Mutating an antibody against a clan AA aspartic protease

A phenylalanine sits on a strand of our target, a bacterial clan AA aspartic protease, and both chains of the starting antibody Fv rest against it. Hydrophobic and charged residues make up much of the surrounding site. Every structure and change in binding here is computed, not measured.

The target: MQGIIDKNLVPKIQGVFVVGRKNWIPLDTVLDTGFNDEFCLPRKYFDECDLRFVGTDKYVLANGATVTEAIYLGTIVIDNTLLTALVSLTDDHKALIGTRLLDGKIATLDFKTYEVIVEE

The starting antibody: VH: QVQLVQSGAEVKKPGASVKVSCKASGYTFTGHLINWVRQAPGQGLEWMGWILPSRGRTNYAQKVQGRVTMTADTSTSTAYMDLRSLRSDDTAVYYCARIDGFDTSGTIPLIDVWGQGTTVTVSS VL: DIVMTQTPLSLSVTPGQPASISCKSSQSLDFEGGHIILYWYLQKPGQPPQLLIYEASKRYSGVPDRFSGSGSGTDFTLKISRVEAEDVGIYYCMQLLQTPYTFGQGTKVEIK

In silico complex, binder last:
Amino acid sequence: MQGIIDKNLVPKIQGVFVVGRKNWIPLDTVLDTGFNDEFCLPRKYFDECDLRFVGTDKYVLANGATVTEAIYLGTIVIDNTLLTALVSLTDDHKALIGTRLLDGKIATLDFKTYEVIVEE
Amino acid sequence: QVQLVQSGAEVKKPGASVKVSCKASGYTFTGHLINWVRQAPGQGLEWMGWILPSRGRTNYAQKVQGRVTMTADTSTSTAYMDLRSLRSDDTAVYYCARIDGFDTSGTIPLIDVWGQGTTVTVSS
Amino acid sequence: DIVMTQTPLSLSVTPGQPASISCKSSQSLDFEGGHIILYWYLQKPGQPPQLLIYEASKRYSGVPDRFSGSGSGTDFTLKISRVEAEDVGIYYCMQLLQTPYTFGQGTKVEIK
């Protein structure tokens, strides 16, 4: 995976899609080390995708609050590779890549060159 | 034809570990959850957890949290359930089961395919 | 955890007569879009469970029309209009709304 750190110092991954029924949908995607699952999708894309409900899960947020959210199976594209992933939904416009997609990899956030690189 | 074939029966002593295998065929192994469900003799069904094989994401029932490890080998399309520190009340038939089918709307998960079951007996 | 409570736990039925099994959940099983995340399974002797009913009322493929399900929220019913010898076994309700996934205690159906 490759990307940039934007002007607001947000690390982003380029070339990320969710597989929709008609096409691949490009996503404005944040690399979020505070998100401890796989992928979070903006809710506005839900009706365009064949997401398959698999139950609810509980998260503890940074402020200690507990949130219960529906979890789905979906297909995302990273580096032109299709990946089956666990997907939660957000009302935000940005997608998230969580730490469960980084497990076993080396993620480099370079705040001098403003580059993001995730390597095997 | 979708099929889940489990490893054979096991007899174990208290304090030992058991690893049950579940070999999948007839579908895309990495695209579906595998659940593990057990049934003690003469008792009901108890969910133990699930795994998504693609990256090994798991969800464990609290009762077995800390004693169970679920893994998957995508090269052999085989899921594993490893239960440690066995007690006599772990004596049960252990099933693997897939979430696969959805209704025509594609929205509602089904557990429609089950393995044949693996009997684990824990006795001194 | 969602607790699933079945009644009765045992049922002895004359062949050809109806049977009815109740399942109550400790919280609503209603989900978005009007879905109900409630299932009925039959476990015949020496076999793994087999799916009968999903979404409380929809028959799974190949299930005879003598099986019907009803209910919403927290109260659910499975009915067998005419019990046959092949219907002997233990019936379970189950929910997939929230982990841990939970089953009712089971209802053993026998022929008199």

That phenylalanine is Phe53. Target residues carry no prefix, while H: and L: mark the antibody's heavy and light chains, each numbered sequentially. Every mutant is compared with the parent sequence, the best design so far.

In CDR-H2, H:Arg57 forms salt bridges with Asp37 and Asp57 and packs against Leu86 and Arg100. Is proline in place of H:Arg57 predicted to strengthen or weaken binding?

Prediction: to weaken it greatly. No reliable pose emerges. Proline cannot pair with the aspartates, and its ring may strain the loop.

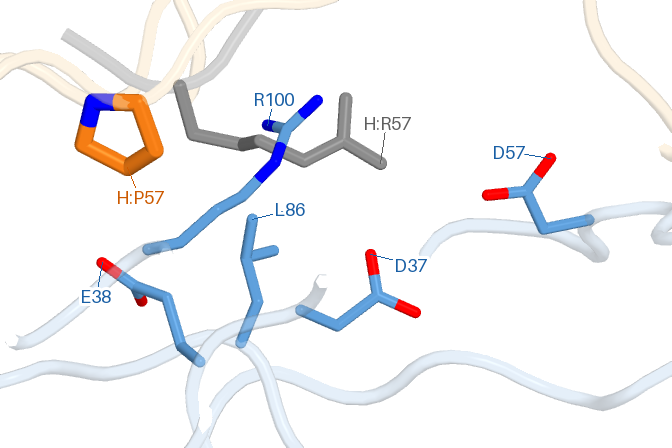
Proline in place of H:Arg57 near Asp37 and Asp57, with old side chains gray, new ones orange and target residues blue. These views use one predicted model apiece and draw its polar contacts as dashes; some don't hold up in repeat predictions, and the text doesn't count them.

H:Leu52, in the same loop, lies against Leu73, Ala85 and Leu86. Is binding lost with methionine in place of H:Leu52?

Prediction: yes, it falls sharply. The complex cannot be modelled with confidence. Both residues are hydrophobic, so this patch probably favors leucine's branched shape over a longer, floppier chain.

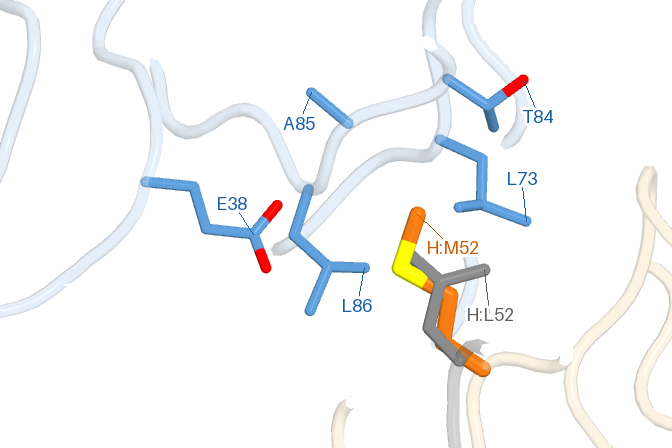
Methionine in place of H:Leu52, with Leu73, Ala85 and Leu86.

H:Leu33 of CDR-H1 rests on Val54. Is valine in place of H:Leu33 an upgrade or a downgrade?

Prediction: a large downgrade. The antibody's placement becomes uncertain. Valine is one carbon shorter and may fail to reach Val54.

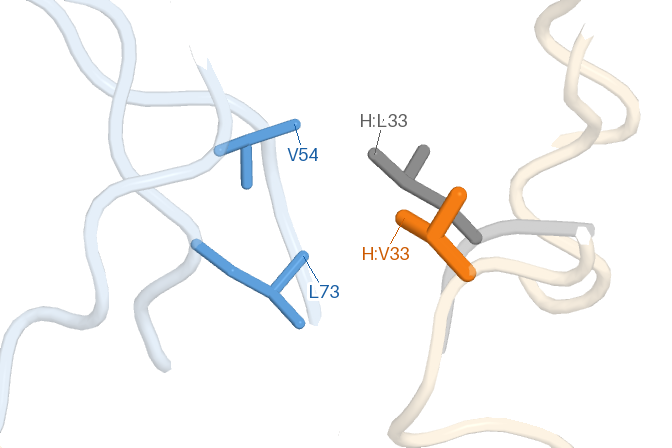
Valine in place of H:Leu33, with Val54 and Leu73.

L:Thr99 of CDR-L3 only grazes Thr56. Should we expect aspartate in place of L:Thr99 to strengthen or weaken binding?

Prediction: to weaken it greatly, leaving no dependable pose. So faint a contact explains little, though a negative charge may be unwelcome near Asp57.

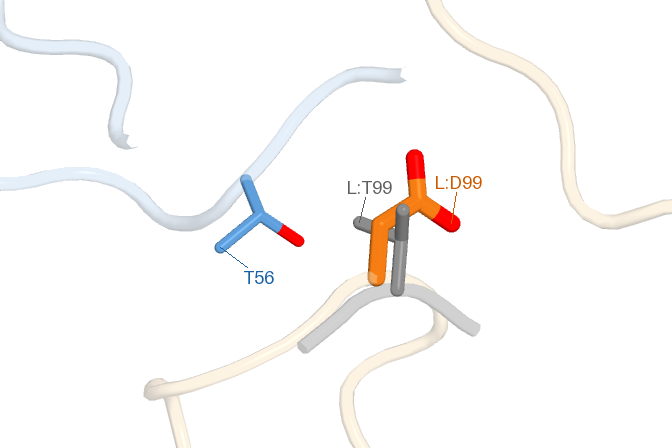
Aspartate in place of L:Thr99, with Thr56.

H:Gly31 of CDR-H1 brushes Leu73 and Thr84, while H:Ser54 of CDR-H2 hydrogen-bonds to the Thr84 backbone. Is binding lost with aspartate in place of H:Gly31 and leucine in place of H:Ser54?

Prediction: no, it is gained, and this mutant becomes the parent sequence. The H:Asp31 backbone bonds to Arg52 and H:Leu54 packs on Thr84, although H:Trp50 leaves Leu86. Either new contact could help, and this pair alone cannot tell us which.

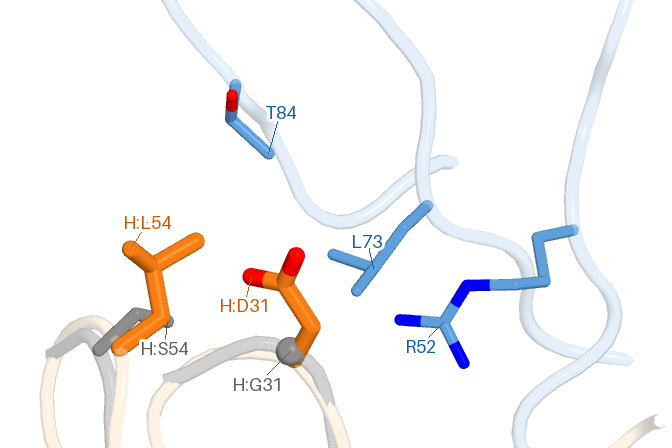
Aspartate in place of H:Gly31 and leucine in place of H:Ser54, with Arg52, Leu73 and Thr84.

L:Phe31 of CDR-L1 leans on Ala70. Is tyrosine in place of L:Phe31 an upgrade or a downgrade?

Prediction: a downgrade. Tyrosine gains a hydrogen bond to Tyr72 but gives up the Ala70 contact. The new bond apparently does not repay the lost packing.

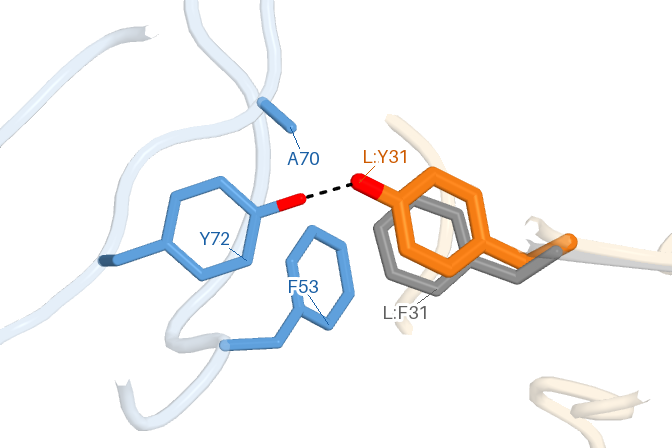
Tyrosine in place of L:Phe31, with Phe53, Ala70 and Tyr72.

Recall that H:Asp31 bonds to Arg52 through its backbone and H:Leu54 packs on Thr84. Are leucine in place of H:Asp31 and serine in place of H:Leu54 predicted to strengthen or weaken binding?

Prediction: to weaken it greatly. The Arg52 bond survives, serine bonds to the Thr84 backbone, and H:Trp50 and H:Leu52 add packing. However, H:Arg57 trades Asp57 for Glu38, and H:Asn59 loses its hydrogen bond to Asp57. Letting go of Asp57 may contribute, but neither mutation can be blamed alone.

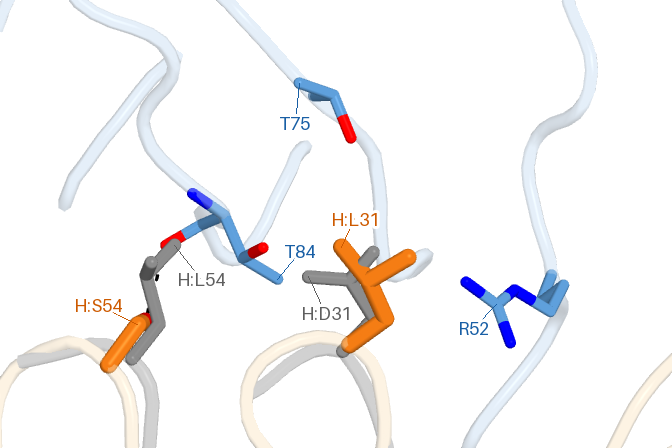
Leucine in place of H:Asp31 and serine in place of H:Leu54, with Arg52, Thr75 and Thr84.

Now take H:Asp31, with its backbone bond to Arg52, by itself. Is binding lost with glycine in place of H:Asp31?

Prediction: yes, it drops steeply. The bond disappears, and glycine merely skims Leu73, perhaps because it makes the loop too flexible. H:Leu54 is still present, so the earlier gain appears to depend on the aspartate.

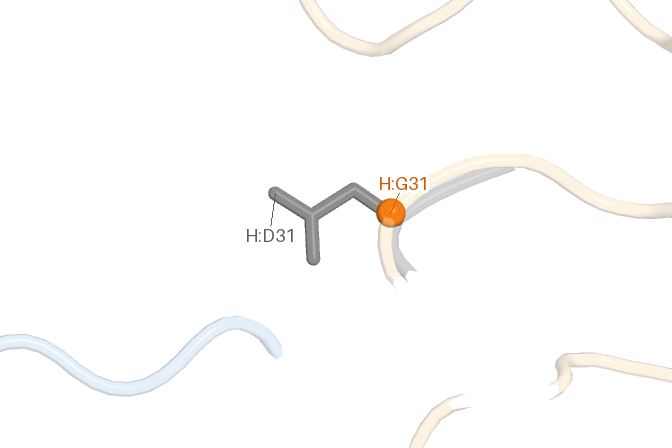
Glycine in place of H:Asp31, with no target residue close enough to draw.

In the parent sequence, L:Tyr101 of CDR-L3 hydrogen-bonds to the Thr56 backbone. Is phenylalanine in place of L:Tyr101 an upgrade or a downgrade?

Prediction: a large downgrade. No trustworthy pose is found. Only a hydroxyl is removed, which suggests that it anchors the loop to the target's backbone.

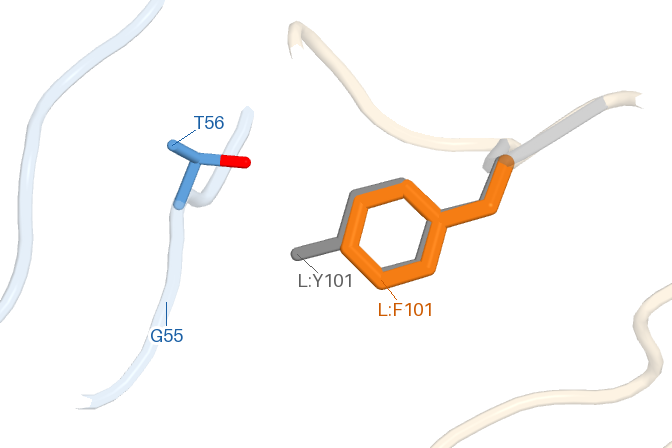
Phenylalanine in place of L:Tyr101, with Gly55 and Thr56.

H:Arg55 of CDR-H2 forms a salt bridge with Glu38, bonds to the Thr84 backbone and packs on Leu101. Should leucine in place of H:Arg55 strengthen or weaken predicted binding?

Prediction: it weakens it greatly, and the pose becomes uncertain. Leucine offers a hydrophobic surface but neither polar interaction, which is the likely cost.

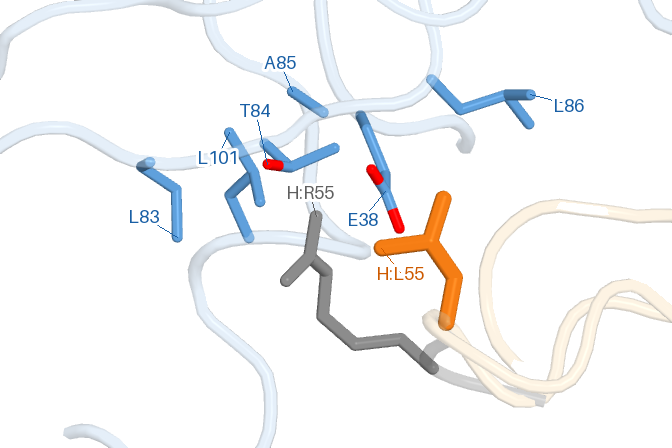
Leucine in place of H:Arg55, with Glu38, Thr84 and Leu101.

H:Arg57 pairs with Asp37 and Asp57 and touches Leu86, but also lies against the like-charged Arg100. Is binding lost with lysine in place of H:Arg57?

Prediction: no, it is preserved, and the parent sequence stays. Lysine keeps both salt bridges and the packing on Leu86 and Arg100. Taken with the proline mutant, this suggests that a long, positive side chain is what counts.

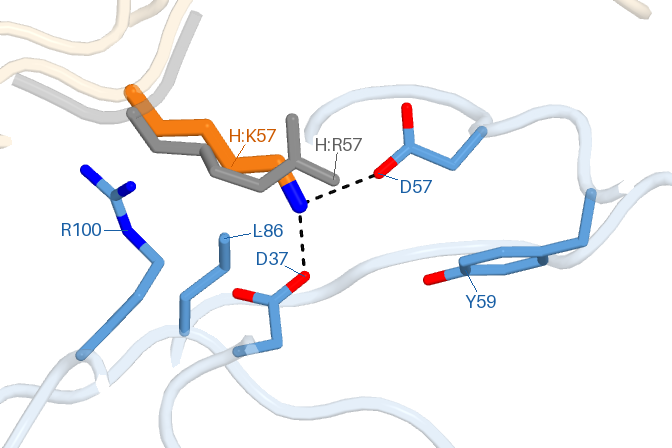
Lysine in place of H:Arg57, with Asp37, Asp57, Leu86 and Arg100.

Return to H:Arg55, which meets Glu38, Thr84 and Leu101. Is glutamine in place of H:Arg55 an upgrade or a downgrade?

Prediction: a large downgrade, without a credible pose. Glutamine can donate hydrogen bonds, yet like leucine it is shorter and uncharged. Arginine's reach and its pairing with Glu38 probably matter.

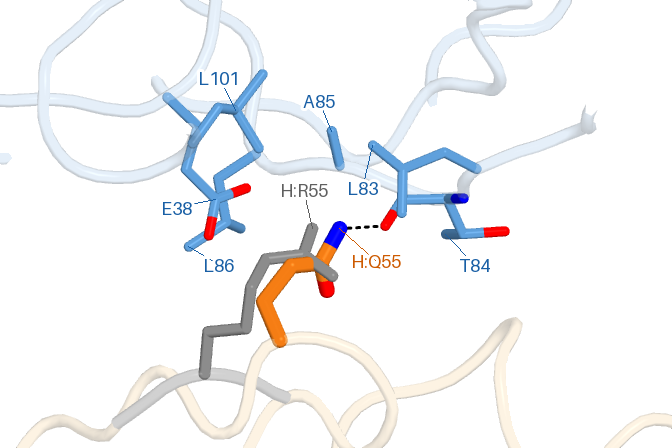
Glutamine in place of H:Arg55, with Glu38, Thr84 and Leu101.

Also in CDR-H2, H:Gly56 has no lasting target contact, and H:Asn59 hydrogen-bonds to Asp57. Are serine in place of H:Gly56 and aspartate in place of H:Asn59 expected to strengthen or weaken binding?

Prediction: to weaken it greatly. The modelled complex is unreliable. The aspartate might repel Asp57, or serine might disturb a turn that needs glycine; we cannot separate the two.

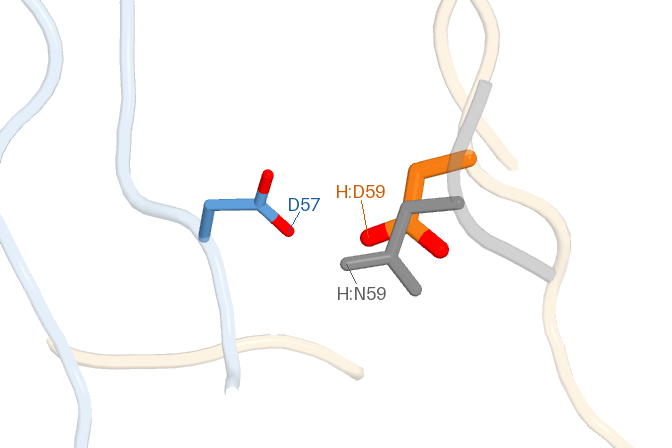
Aspartate in place of H:Asn59, with Asp57.

H:Ile111 of CDR-H3 makes no steady contact with the target. Is binding lost with lysine in place of H:Ile111?

Prediction: no, it rises substantially, giving a new parent sequence. Lysine makes no steady contact either, but the pose shifts. The H:Gly101 backbone bonds to Arg52, H:Phe102 pairs backbones with Phe53, and H:Trp50 packs on Val54. Three contacts go: H:Leu54 with Thr84, H:Arg57 with Asp57, and H:Pro109 with Phe53. The effect seems indirect, perhaps a reshaping of CDR-H3 that seats it along the target strand.

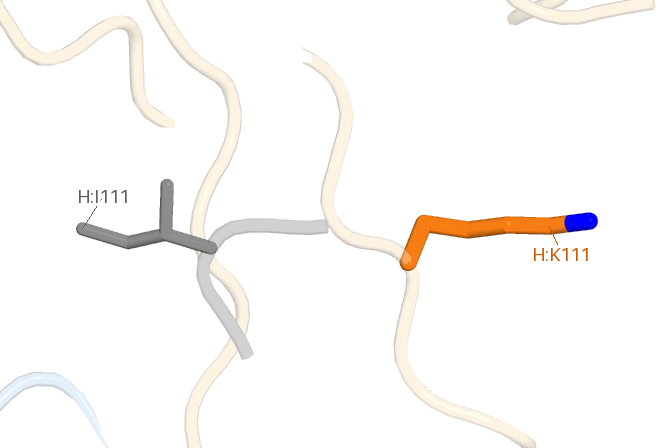
Lysine in place of H:Ile111, with no target residue close enough to draw.

H:Leu54 now scarcely reaches Thr84, and H:Gly101 holds Arg52 through its backbone. Is the mutant with serine in place of H:Leu54 and lysine in place of H:Gly101 an upgrade or a downgrade?

Prediction: neither; it is a sideways move and is not kept. Serine bonds to the Thr84 backbone. Lysine retains the Arg52 bond, packs on Phe53 and Val54, and bonds to the Val54 backbone, while L:Leu97 picks up Phe53. But H:Ile108 loses its bond to Arg52, and L:Glu32 its salt bridge with Arg43. Gains and losses plausibly cancel.

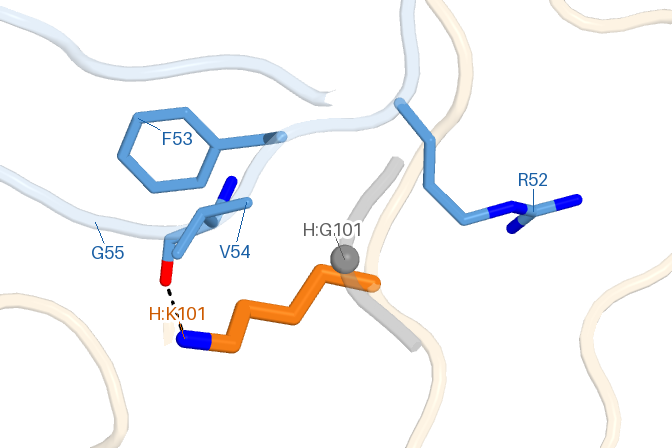
Lysine in place of H:Gly101, with Arg52, Phe53 and Val54.

In the current pose, L:Thr99 hydrogen-bonds to Asp57. Is histidine in place of L:Thr99 predicted to strengthen or weaken binding?

Prediction: to strengthen it, so this becomes the parent sequence. Histidine keeps the Asp57 bond, packs on Gly55, and bonds to the Thr56 backbone through both its own backbone and its ring. H:Leu54 also regains Thr84. Unlike aspartate, histidine can donate a side-chain hydrogen bond, which probably suits this stretch.

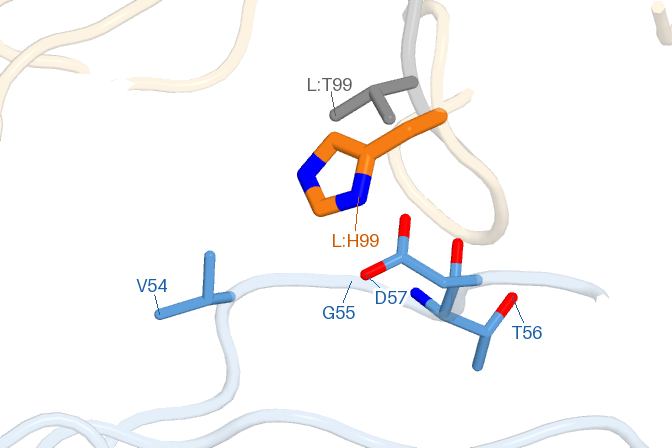
Histidine in place of L:Thr99, with Gly55, Thr56 and Asp57.

H:Asp31 now packs on Thr84 and hydrogen-bonds to it, while the backbone of H:Pro109 in CDR-H3 bonds to Arg52. Is binding lost with serine in place of H:Asp31 and lysine in place of H:Pro109?

Prediction: no, it holds about level, and the parent sequence stays. Both replacements repeat the old contacts. In this pose, a small polar side chain may be enough at H:31, and a backbone bond at H:109 need not depend on proline.

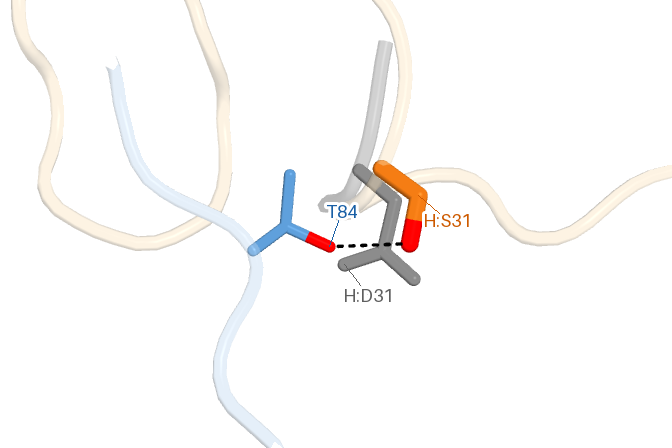
Serine in place of H:Asp31, with Thr84.

The best design overall carries H:Asp31, H:Leu54, H:Lys111 and L:His99. It has a confidently modelled interface and is predicted to bind far better than the starting antibody.

Its sequence: VH: QVQLVQSGAEVKKPGASVKVSCKASGYTFTDHLINWVRQAPGQGLEWMGWILPLRGRTNYAQKVQGRVTMTADTSTSTAYMDLRSLRSDDTAVYYCARIDGFDTSGTIPLKDVWGQGTTVTVSS VL: DIVMTQTPLSLSVTPGQPASISCKSSQSLDFEGGHIILYWYLQKPGQPPQLLIYEASKRYSGVPDRFSGSGSGTDFTLKISRVEAEDVGIYYCMQLLQHPYTFGQGTKVEIK

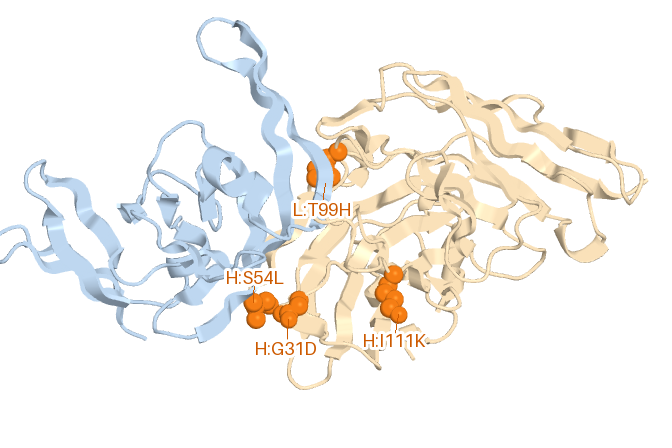
The final complex, with the target pale blue, the antibody pale orange and side chains that differ from the start as orange spheres.

So what does this target want? The predictions favor a binder that follows the strand from Arg52 to Asp57 with hydrogen bonds, supplied by the CDR-H3 backbone, the L:Tyr101 hydroxyl and L:His99. Lysine at H:111 appears to help indirectly. They favor closely fitted hydrophobic residues: leucine at H:33 on Val54, leucine at H:52 on Leu73 and Leu86, and phenylalanine at L:31 on Phe53 and Ala70. The acidic Glu38 and Asp37 call for arginine at H:55 and arginine or lysine at H:57. A small polar residue suits H:31, beside Thr84, while H:54 seems less demanding.

The predictions argue against removing those positive charges, glycine at H:31 alongside H:Leu54 and, more tentatively, acidic residues near Asp57. They also warn against trusting conservative swaps at the fitted positions, where a single carbon or hydroxyl can cost predicted binding.